# Side-chain recognition between a minibinder and RegX3

Target, from the alphaproteobacterial sensory transduction protein RegX3: MLLARLRAQLRQHEQSEEAVFTIGPYTFRPSAKLLVDGKGSKIRLTEKETSILKFLYRAGEKVITREVLLHEVWGYNAGITTHTLETHIYRLRQKIERDPSNAQLLVTEGGGYKLVP

Starting minibinder, 68 residues: MIPKEKIFIFITVSTRREFRRAMRRVLRYVRRHRFRLTHVLIEPDETIFEYWDHRGNLLLVSVVFEPQ

Here is the predicted structure of the unmutated complex.
């Protein structure tokens, strides 16, 4: 039924706008593309950085493969050979990790990535 | 397919003038080291350029647009 689908879409939109997540020392607000630490310092995110964090957060510490992330964040089909994801992971680690060379929040594992909030 | 080496260049700009200046420097580097552009990803708040040289090295140039 069209009305039921419309109501579900509006509910989902409202939930997304109000969502606030905790990632390590940060409060993550996807609608504002923002991370805020305990001292109120703000880290701005790009649209794609926000999408990656949101997707991995909702996955509940499950390892998400490179192919799944490319598909879900960029809509890429199998066989795409871009390094866009690796570039974004590198940038995110520079922003959120205490030591980007020893990641504790955004972790590489078993052919993919997970978020350990 | 698997790069021999990966080189990342990260640039943050707030104006079109800053973008043009940064890209002039990148393009000089690209020409000097004989990199070829293979992919461009364009988003409203960022652009990523992928270059490869003949030796199999990958250059990724990430430009983020942040107003001041």
């Amino acid at each position: 039924m069209l009305l039921a689908r419309l109501r579900a879409q509006l509910r989902q939109h409202e939930q997304s706008e109000e969502a606030v997540f905790t990632i390590g020392p940060y409060t993550f607000r996807p609608s504002a593309k923002l991370l805020v630490d305990g001292k109120g310092s703000k880290i701005r995110l790009t649209e794609k950085e926000t999408s990656i964090l949101k997707f991995l957060y909702r996955a509940g510490e499950k390892v998400i493969t490179r192919e799944v992330l490319l598909h879900e964040v960029w809509g890429y089909n199998a066989g795409i050979t871009t390094h866009t994801l690796e570039t974004h992971i590198y940038r995110l680690r520079q922003k959120i990790e205490r030591d980007p060379s020893n990641a504790q929040l955004l972790v590489t594992e078993g052919g993919g990535y997970k978020l350990v909030p | 397919m698997i790069p021999k080496e990966k080189i990342f260049i990260f640039i943050t700009v707030s104006t079109r003038r800053e973008f043009r200046r940064a890209m002039r420097r990148v393009l000089r580097y690209v020409r000097r080291h004989r990199f070829r552009l293979t992919h461009v990803l364009i988003e409203p708040d960022e652009t990523i350029f992928e270059y490869w040289d003949h030796r199999g090295n990958l250059l990724l140039v990430s430009v983020v647009f942040e107003p001041q």

The site was largely helical, and the binder met it with its β-strands. Binder Phe8 and Ile48 lay against target Thr87, while binder Glu50, Leu58 and Leu60 gathered around target His83. Binder Glu46 formed a salt bridge with target Arg91 and hydrogen bonds with target Thr46 and His88. Nearby, binder Leu41 touched target Trp74 and Thr84, and binder Glu43 met target Lys48.

All structures and binding effects here came from computation, not measurement. Each design was built on the baseline, the best design up to that point.

## F10Y/D45R/L60S/S62Q

Judged against the starting baseline, F10Y/D45R/L60S/S62Q conferred greatly diminished predicted binding. No reliable pose emerged. Binder Phe10 and Ser62 had both contacted target Arg91, binder Leu60 had covered target His83, and binder Asp45 had hydrogen-bonded to the backbone of target Glu47. An arginine side chain cannot replace aspartate as an acceptor, one possible cause among several.

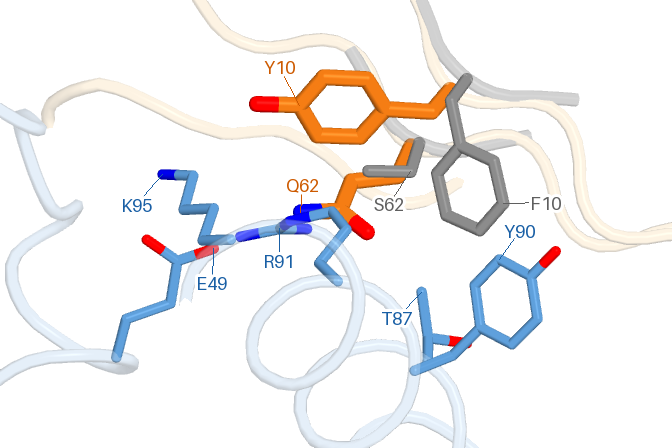
S62Q and F10Y laid onto the earlier pose near target Tyr90 and Arg91, with old side chains gray, new ones orange and target residues blue. In every panel, a dashed line is a polar contact in that particular model; the text follows the consensus of the predictions, so the two can differ.

## E50W/L58F

The next model carried E50W/L58F, which appeared to impair binding severely. Binder Glu50 and Leu58, on adjacent strands, had rested against target His83. The variant could not be placed with confidence, perhaps because the larger rings crowded that histidine.

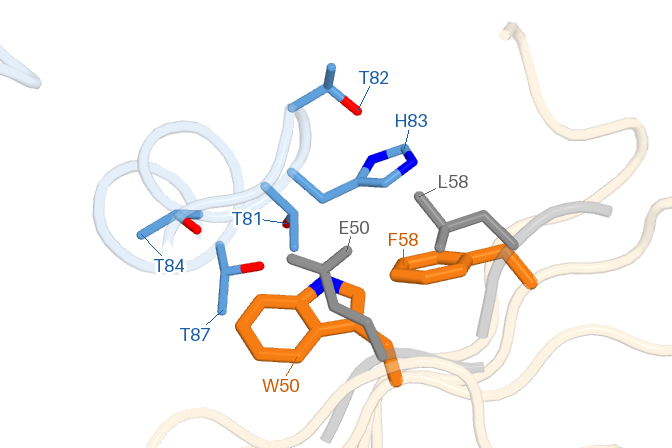
E50W and L58F beside target Thr82, His83 and Thr84.

## F10E/D45N/E46W/E50Q

As for F10E/D45N/E46W/E50Q, it sharply weakened predicted affinity. The binding mode became uncertain. Tryptophan could not reproduce the salt bridge from binder Glu46 to target Arg91, although the accompanying charge changes may also have mattered.

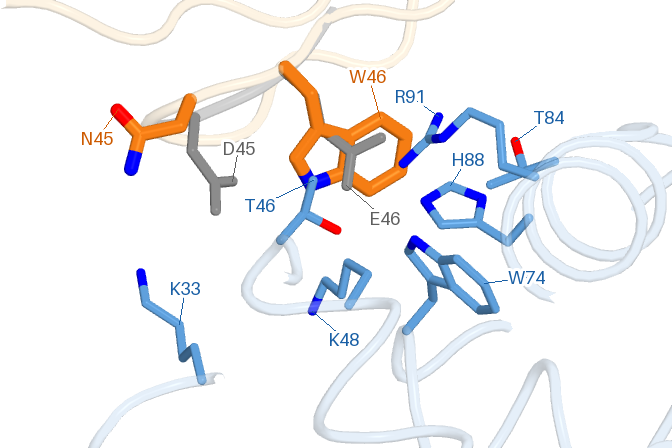
E46W and D45N laid onto the earlier pose near target Thr46, His88 and Arg91.

## F8R/F10Y/I48Q/S62N

Relative to the baseline, F8R/F10Y/I48Q/S62N gave much poorer predicted binding. No dependable complex was obtained. Binder Phe8 and Ile48 both became polar, which plausibly removed the hydrophobic cover over target Thr87.

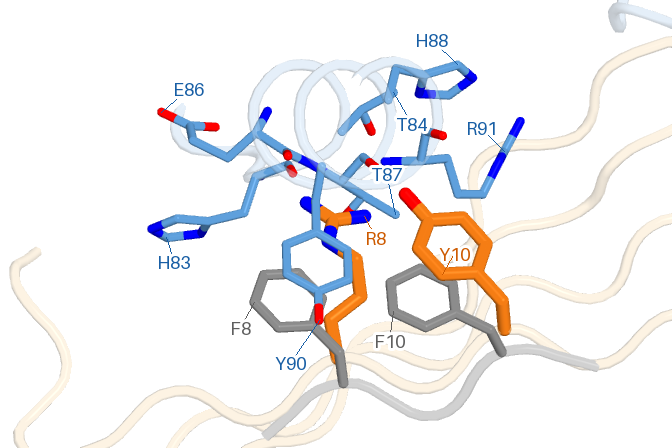
F10Y and F8R overlaid on the earlier pose beside target Thr87, Tyr90 and Arg91.

## E46D/L58Q

When modelled, E46D/L58Q appeared to impair binding greatly. The shorter binder Asp46 only grazed target His88, losing the glutamate's hydrogen bonds and its salt bridge to target Arg91. Binder Gln58 added a hydrogen bond to target His83. Either the lost reach or the lost leucine could have been responsible.

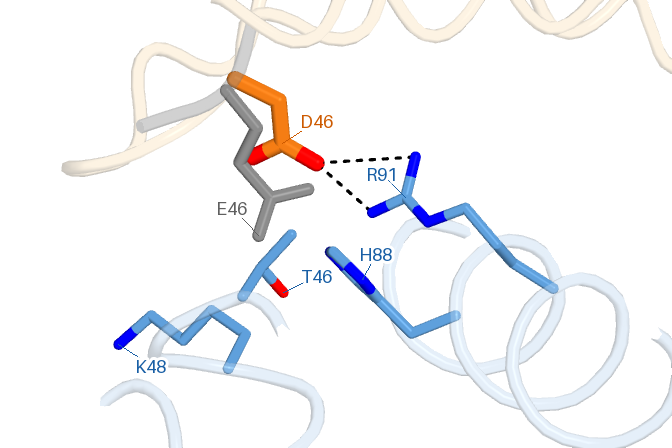
E46D among target Thr46, His88 and Arg91.

## L41T

The single edit L41T improved predicted affinity and entered the baseline. On the binder's second strand, Thr41 kept the contact with target Thr84 but released target Trp74, against which binder Glu43 now settled. Binder Phe8 gained contact with target Tyr90, although binder Glu46 lost its hydrogen bonds. A smaller, β-branched residue suits a strand and may have let the sheet seat differently.

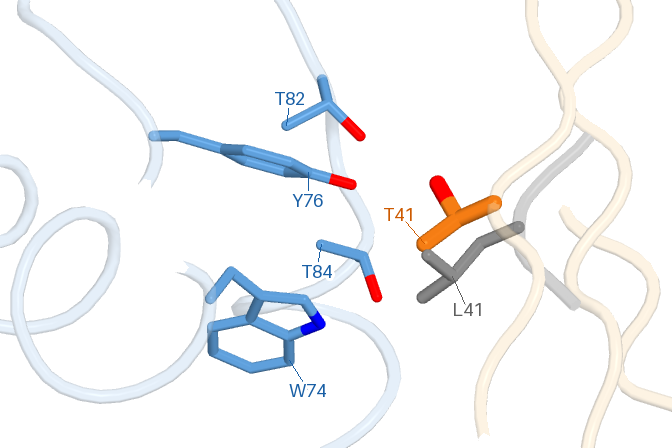
L41T near target Trp74 and Thr84.

## M1N/F10S/E43D/E66L

Judged against that baseline, M1N/F10S/E43D/E66L conferred improved predicted binding, and all its edits were carried forward. Binder Asp43 still touched target Lys48 and hydrogen-bonded to target Trp74, but gave up the glutamate's bonds to target Thr84 and His88. Binder Leu66 lay against target Arg44, which Glu66 had scarcely reached.

Binder Ser10 retained only target Arg91 from the phenylalanine's partners, and binder Asn1 made no lasting contact. Elsewhere, binder Lys6 gained a salt bridge to target Glu86. This design alone could not apportion the credit.

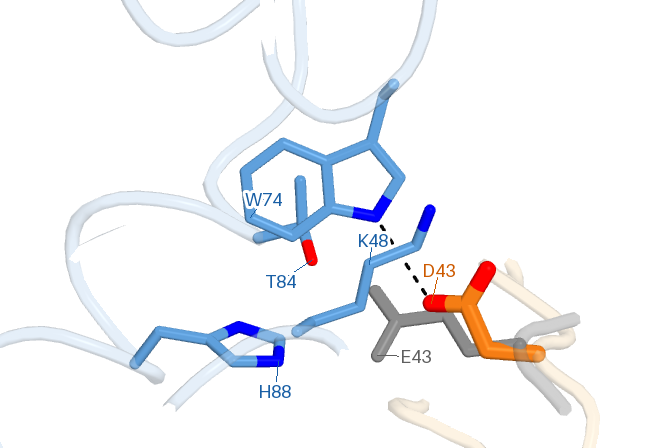
E43D among target Lys48, Trp74, Thr84 and His88.

## S10M/E46S/L60Q/V64K

Modelling S10M/E46S/L60Q/V64K suggested severely impaired binding. The pose was unresolved. Serine removed the charge that binder Glu46 had offered target Arg91, and binder Lys64 introduced a positive charge nearby, probably a poor combination opposite an arginine.

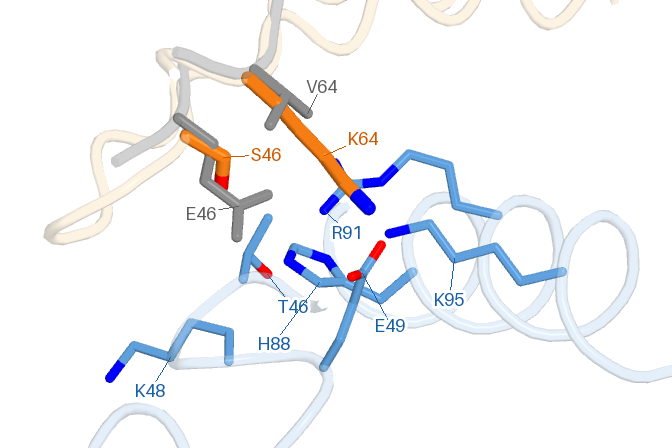
E46S and V64K laid onto the earlier pose near target Thr46, His88 and Arg91.

## F8W/T41H

With F8W/T41H, predicted affinity weakened. Binder Trp8 extended the phenylalanine's contacts to target Glu86, and binder His41 added hydrogen bonds to target Tyr76 and Thr82. However, binder Lys6 lost its salt bridge and binder Asp43 its bond to target Trp74. Despite a new salt bridge from Asp43 to target Lys48, the larger rings may have displaced more useful interactions than they supplied.

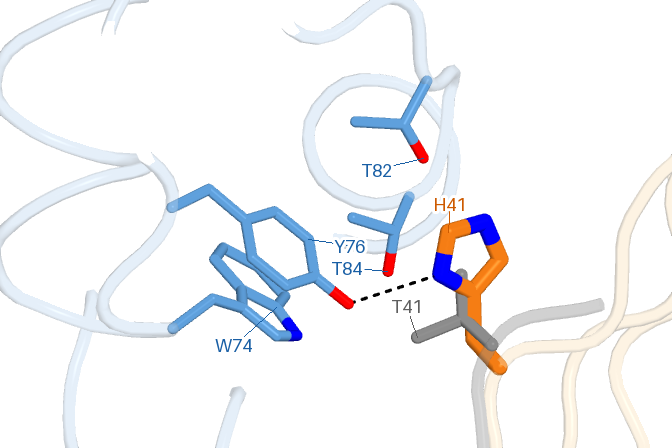
T41H beside target Tyr76, Thr82 and Thr84.

## E46D

Compared with the baseline, E46D alone conferred essentially no change in predicted binding and was not retained. This time binder Asp46 kept the salt bridge to target Arg91 and the hydrogen bond to target His88, while losing target Thr46. The contrast with E46D/L58Q suggested that either acid could serve if it reached those partners, though the backgrounds differed.

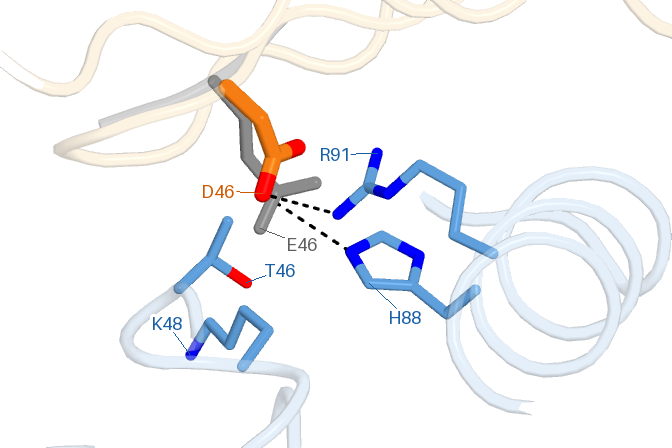
E46D with target Thr46, Lys48, His88 and Arg91.

## D45N/I48Y

The model of D45N/I48Y indicated greatly impaired binding. It yielded no trustworthy pose. Asparagine could not maintain the salt bridge that binder Asp45 now made with target Lys33, and tyrosine may have been too large for the place of binder Ile48 against target Thr84 and Thr87.

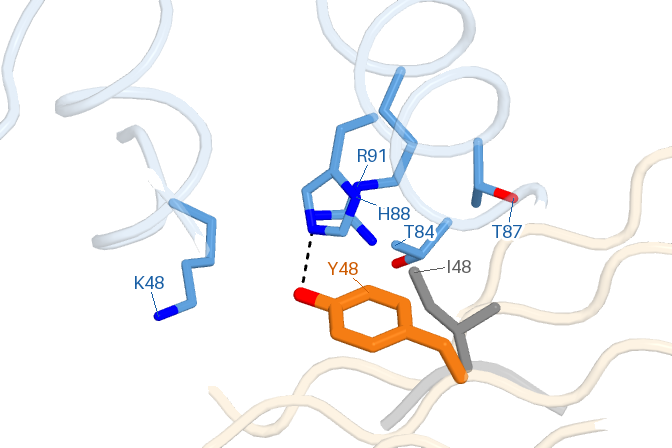
I48Y near target Thr84, Thr87 and His88.

## D43E

The reversion D43E weakened predicted affinity sharply. Binder Glu43 recovered hydrogen bonds to target Thr84 and His88, but packing was lost between binder Thr41 and target Thr84, and between binder Glu46 and target Thr46. The extra methylene may have bought its bonds at the expense of the neighbouring fit. This isolated comparison favored aspartate, despite its sparser contacts.

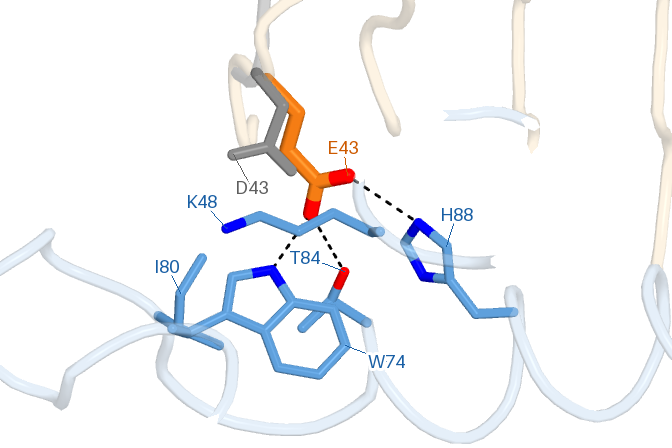
D43E facing target Trp74, Thr84 and His88.

## T41N/D43Y/D45Y/I48Q

Against the baseline, T41N/D43Y/D45Y/I48Q conferred far weaker predicted binding. No convincing arrangement was found. Bulky rings replaced the binder's short acids beside target Lys48 and Lys33, so charge and shape may both have suffered, along with the packing of binder Thr41 and Ile48 against target Thr84.

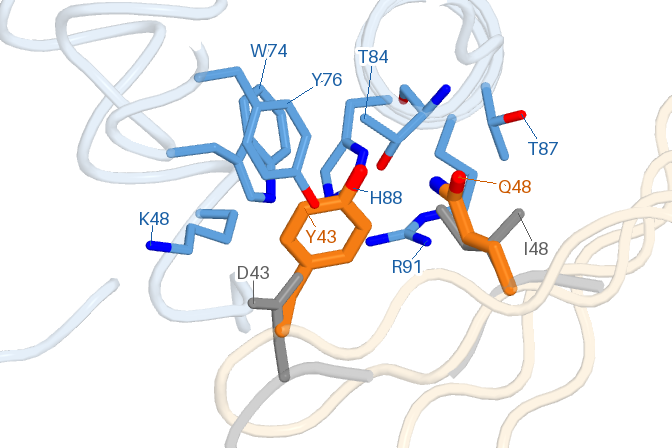
I48Q and D43Y overlaid on the earlier pose near target Lys48, Trp74 and Thr87.

## D45S/E50Q/W52Y/L66W

In the model, D45S/E50Q/W52Y/L66W appeared to impair binding severely. Binder Asp45 had paired with target Lys33, and binder Glu50 had hydrogen-bonded to target Thr82 and His83. Losing these acids was a plausible cause, but without a reliable pose the aromatic edits could not be excluded.

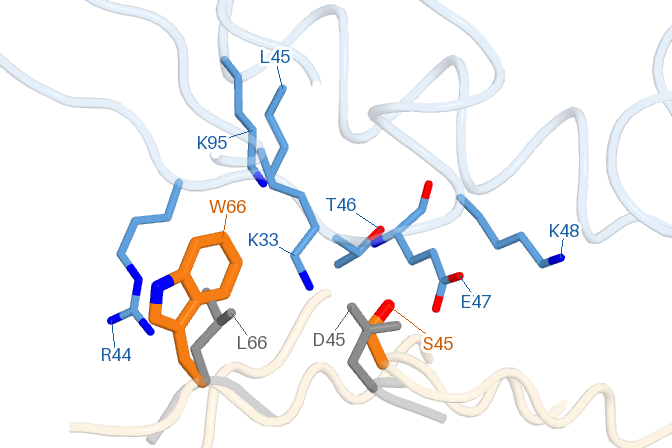
D45S and L66W laid onto the earlier pose beside target Lys33, Arg44 and Glu47.

## K6R/T41N/D43E/L66W

As for K6R/T41N/D43E/L66W, it greatly lowered predicted affinity. Binder Arg6 preserved the salt bridge to target Glu86, and binder Trp66 spread across target Arg44, Leu45 and Thr46. Binder Asn41, however, left target Thr84 for Ile80. Since D43E had been costly alone, it may explain much of the decline.

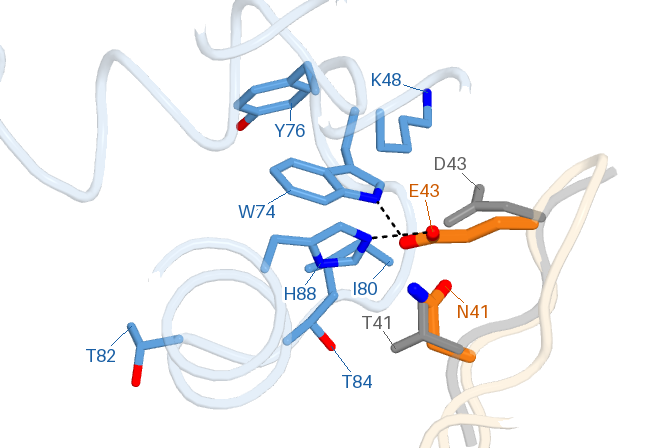
D43E and T41N near target Trp74, Ile80 and Thr84.

## K6R/T41Y/D43Y/P44H

Judged against the baseline, K6R/T41Y/D43Y/P44H conferred greatly diminished predicted binding. Binder Tyr41 hydrogen-bonded to target Thr82, binder Tyr43 to target Trp74, Tyr76 and Thr84, and binder His44 met target Glu47. Yet binder Arg6 made no salt bridge, and binder Glu50 no longer packed against target His83. Added bulk on the second strand may have shifted the sheet.

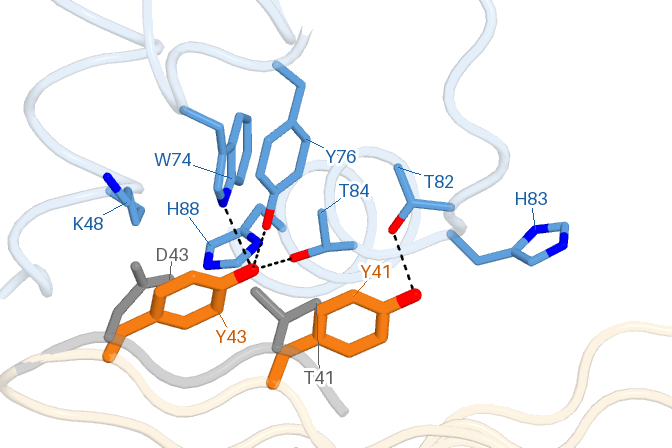
D43Y and T41Y among target Trp74, Tyr76, Thr82 and Thr84.

## D43V/D45A/E46L/I48Q

When modelled, D43V/D45A/E46L/I48Q appeared to impair binding heavily. Its placement remained uncertain. Nonpolar residues replaced the binder's acids facing target Lys48, Lys33 and Arg91, while binder Ile48 became polar, probably spoiling the chemical match across this patch.

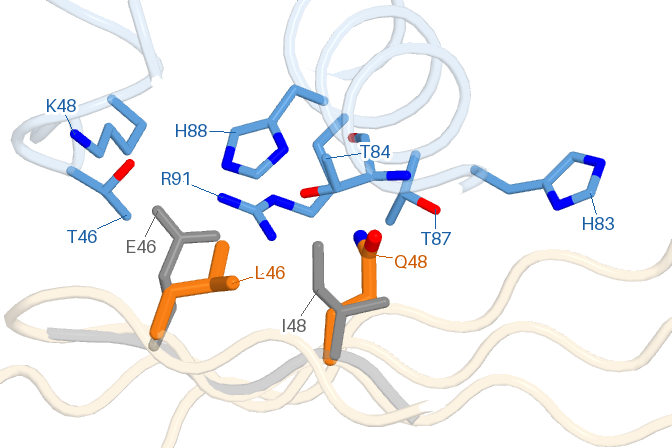
E46L and I48Q overlaid on the earlier pose near target Thr87, His88 and Arg91.

## Y51F/L59F

With Y51F/L59F, predicted affinity improved, and both edits joined the baseline. Neither binder position, on the third and fourth strands, contacted the target steadily before or after. Binder Ser62 replaced Ser10 against target Arg91, and binder Asp45 lost its salt bridge to target Lys33. These contacts did not explain the gain, which might have come from packing within the binder.

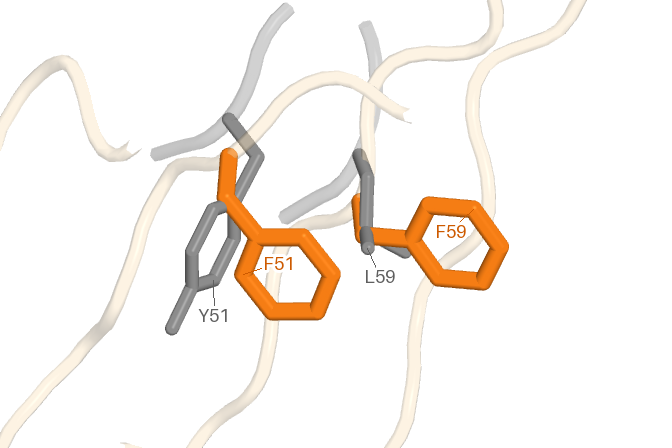
Y51F and L59F, with no target residue close enough to be drawn.

## S10W/D43M

Relative to the new baseline, S10W/D43M conferred diminished predicted binding. Binder Trp10 reached target Arg91, Gln94 and Lys95, where serine had only brushed Arg91. Binder Met43 lay against target Trp74 and His88 but lacked the aspartate's hydrogen bond and its contact with target Lys48, and binder Thr41 parted from target Thr84. The added nonpolar surface apparently failed to repay these losses.

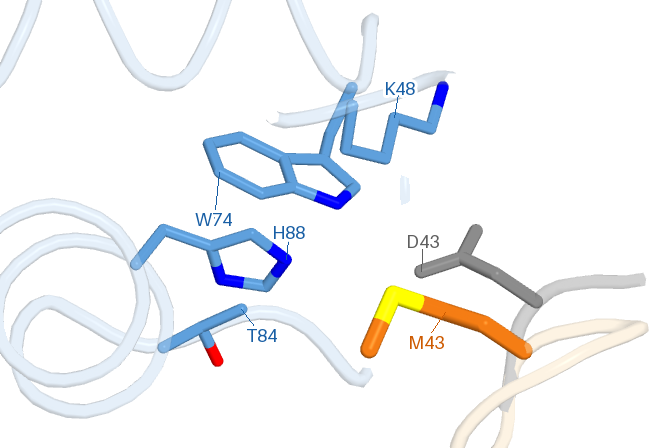
D43M beside target Lys48, Trp74 and His88.

## What the target wanted from a binder

The best design combined L41T, M1N/F10S/E43D/E66L and Y51F/L59F. It was predicted to bind far better than the start, with a confidently modelled interface.

Final sequence: NIPKEKIFISITVSTRREFRRAMRRVLRYVRRHRFRLTHVTIDPDETIFEFWDHRGNLFLVSVVFLPQ

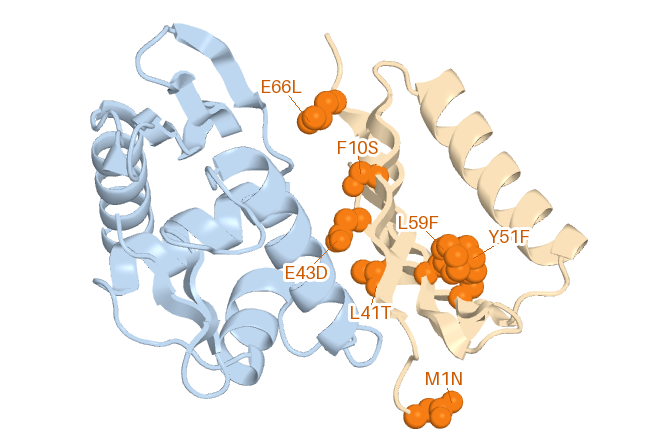
The final complex, with the target pale blue, the binder pale orange and side chains that differ from the start as orange spheres.

The predictions favored compact side chains on the binder's second strand, the preference best supported by single edits: Thr41 against target Thr84, and Asp43 beside target Lys48 and Trp74. They also favored an acid at binder position 46 able to reach target His88 and Arg91, whether glutamate or aspartate.

Support for the remaining positions came from combined edits and the final model. Hydrophobic binder Phe8 and Ile48 covered target Thr87, binder Leu58 and Leu60 covered target His83, and binder Leu66 met target Arg44. Among polar contacts, binder Lys6 paired with target Glu86, while binder Asp45, Glu50 and Ser62 hydrogen-bonded to the target's Glu47 backbone, Thr81 and Arg91, respectively.

The predictions disfavored designs that stripped the acids from binder positions 43, 45 and 46, enlarged positions 41 or 43, or made position 48 polar or bulky. Additional hydrogen bonds were an unreliable guide, since longer side chains often gained them while predicted binding fell.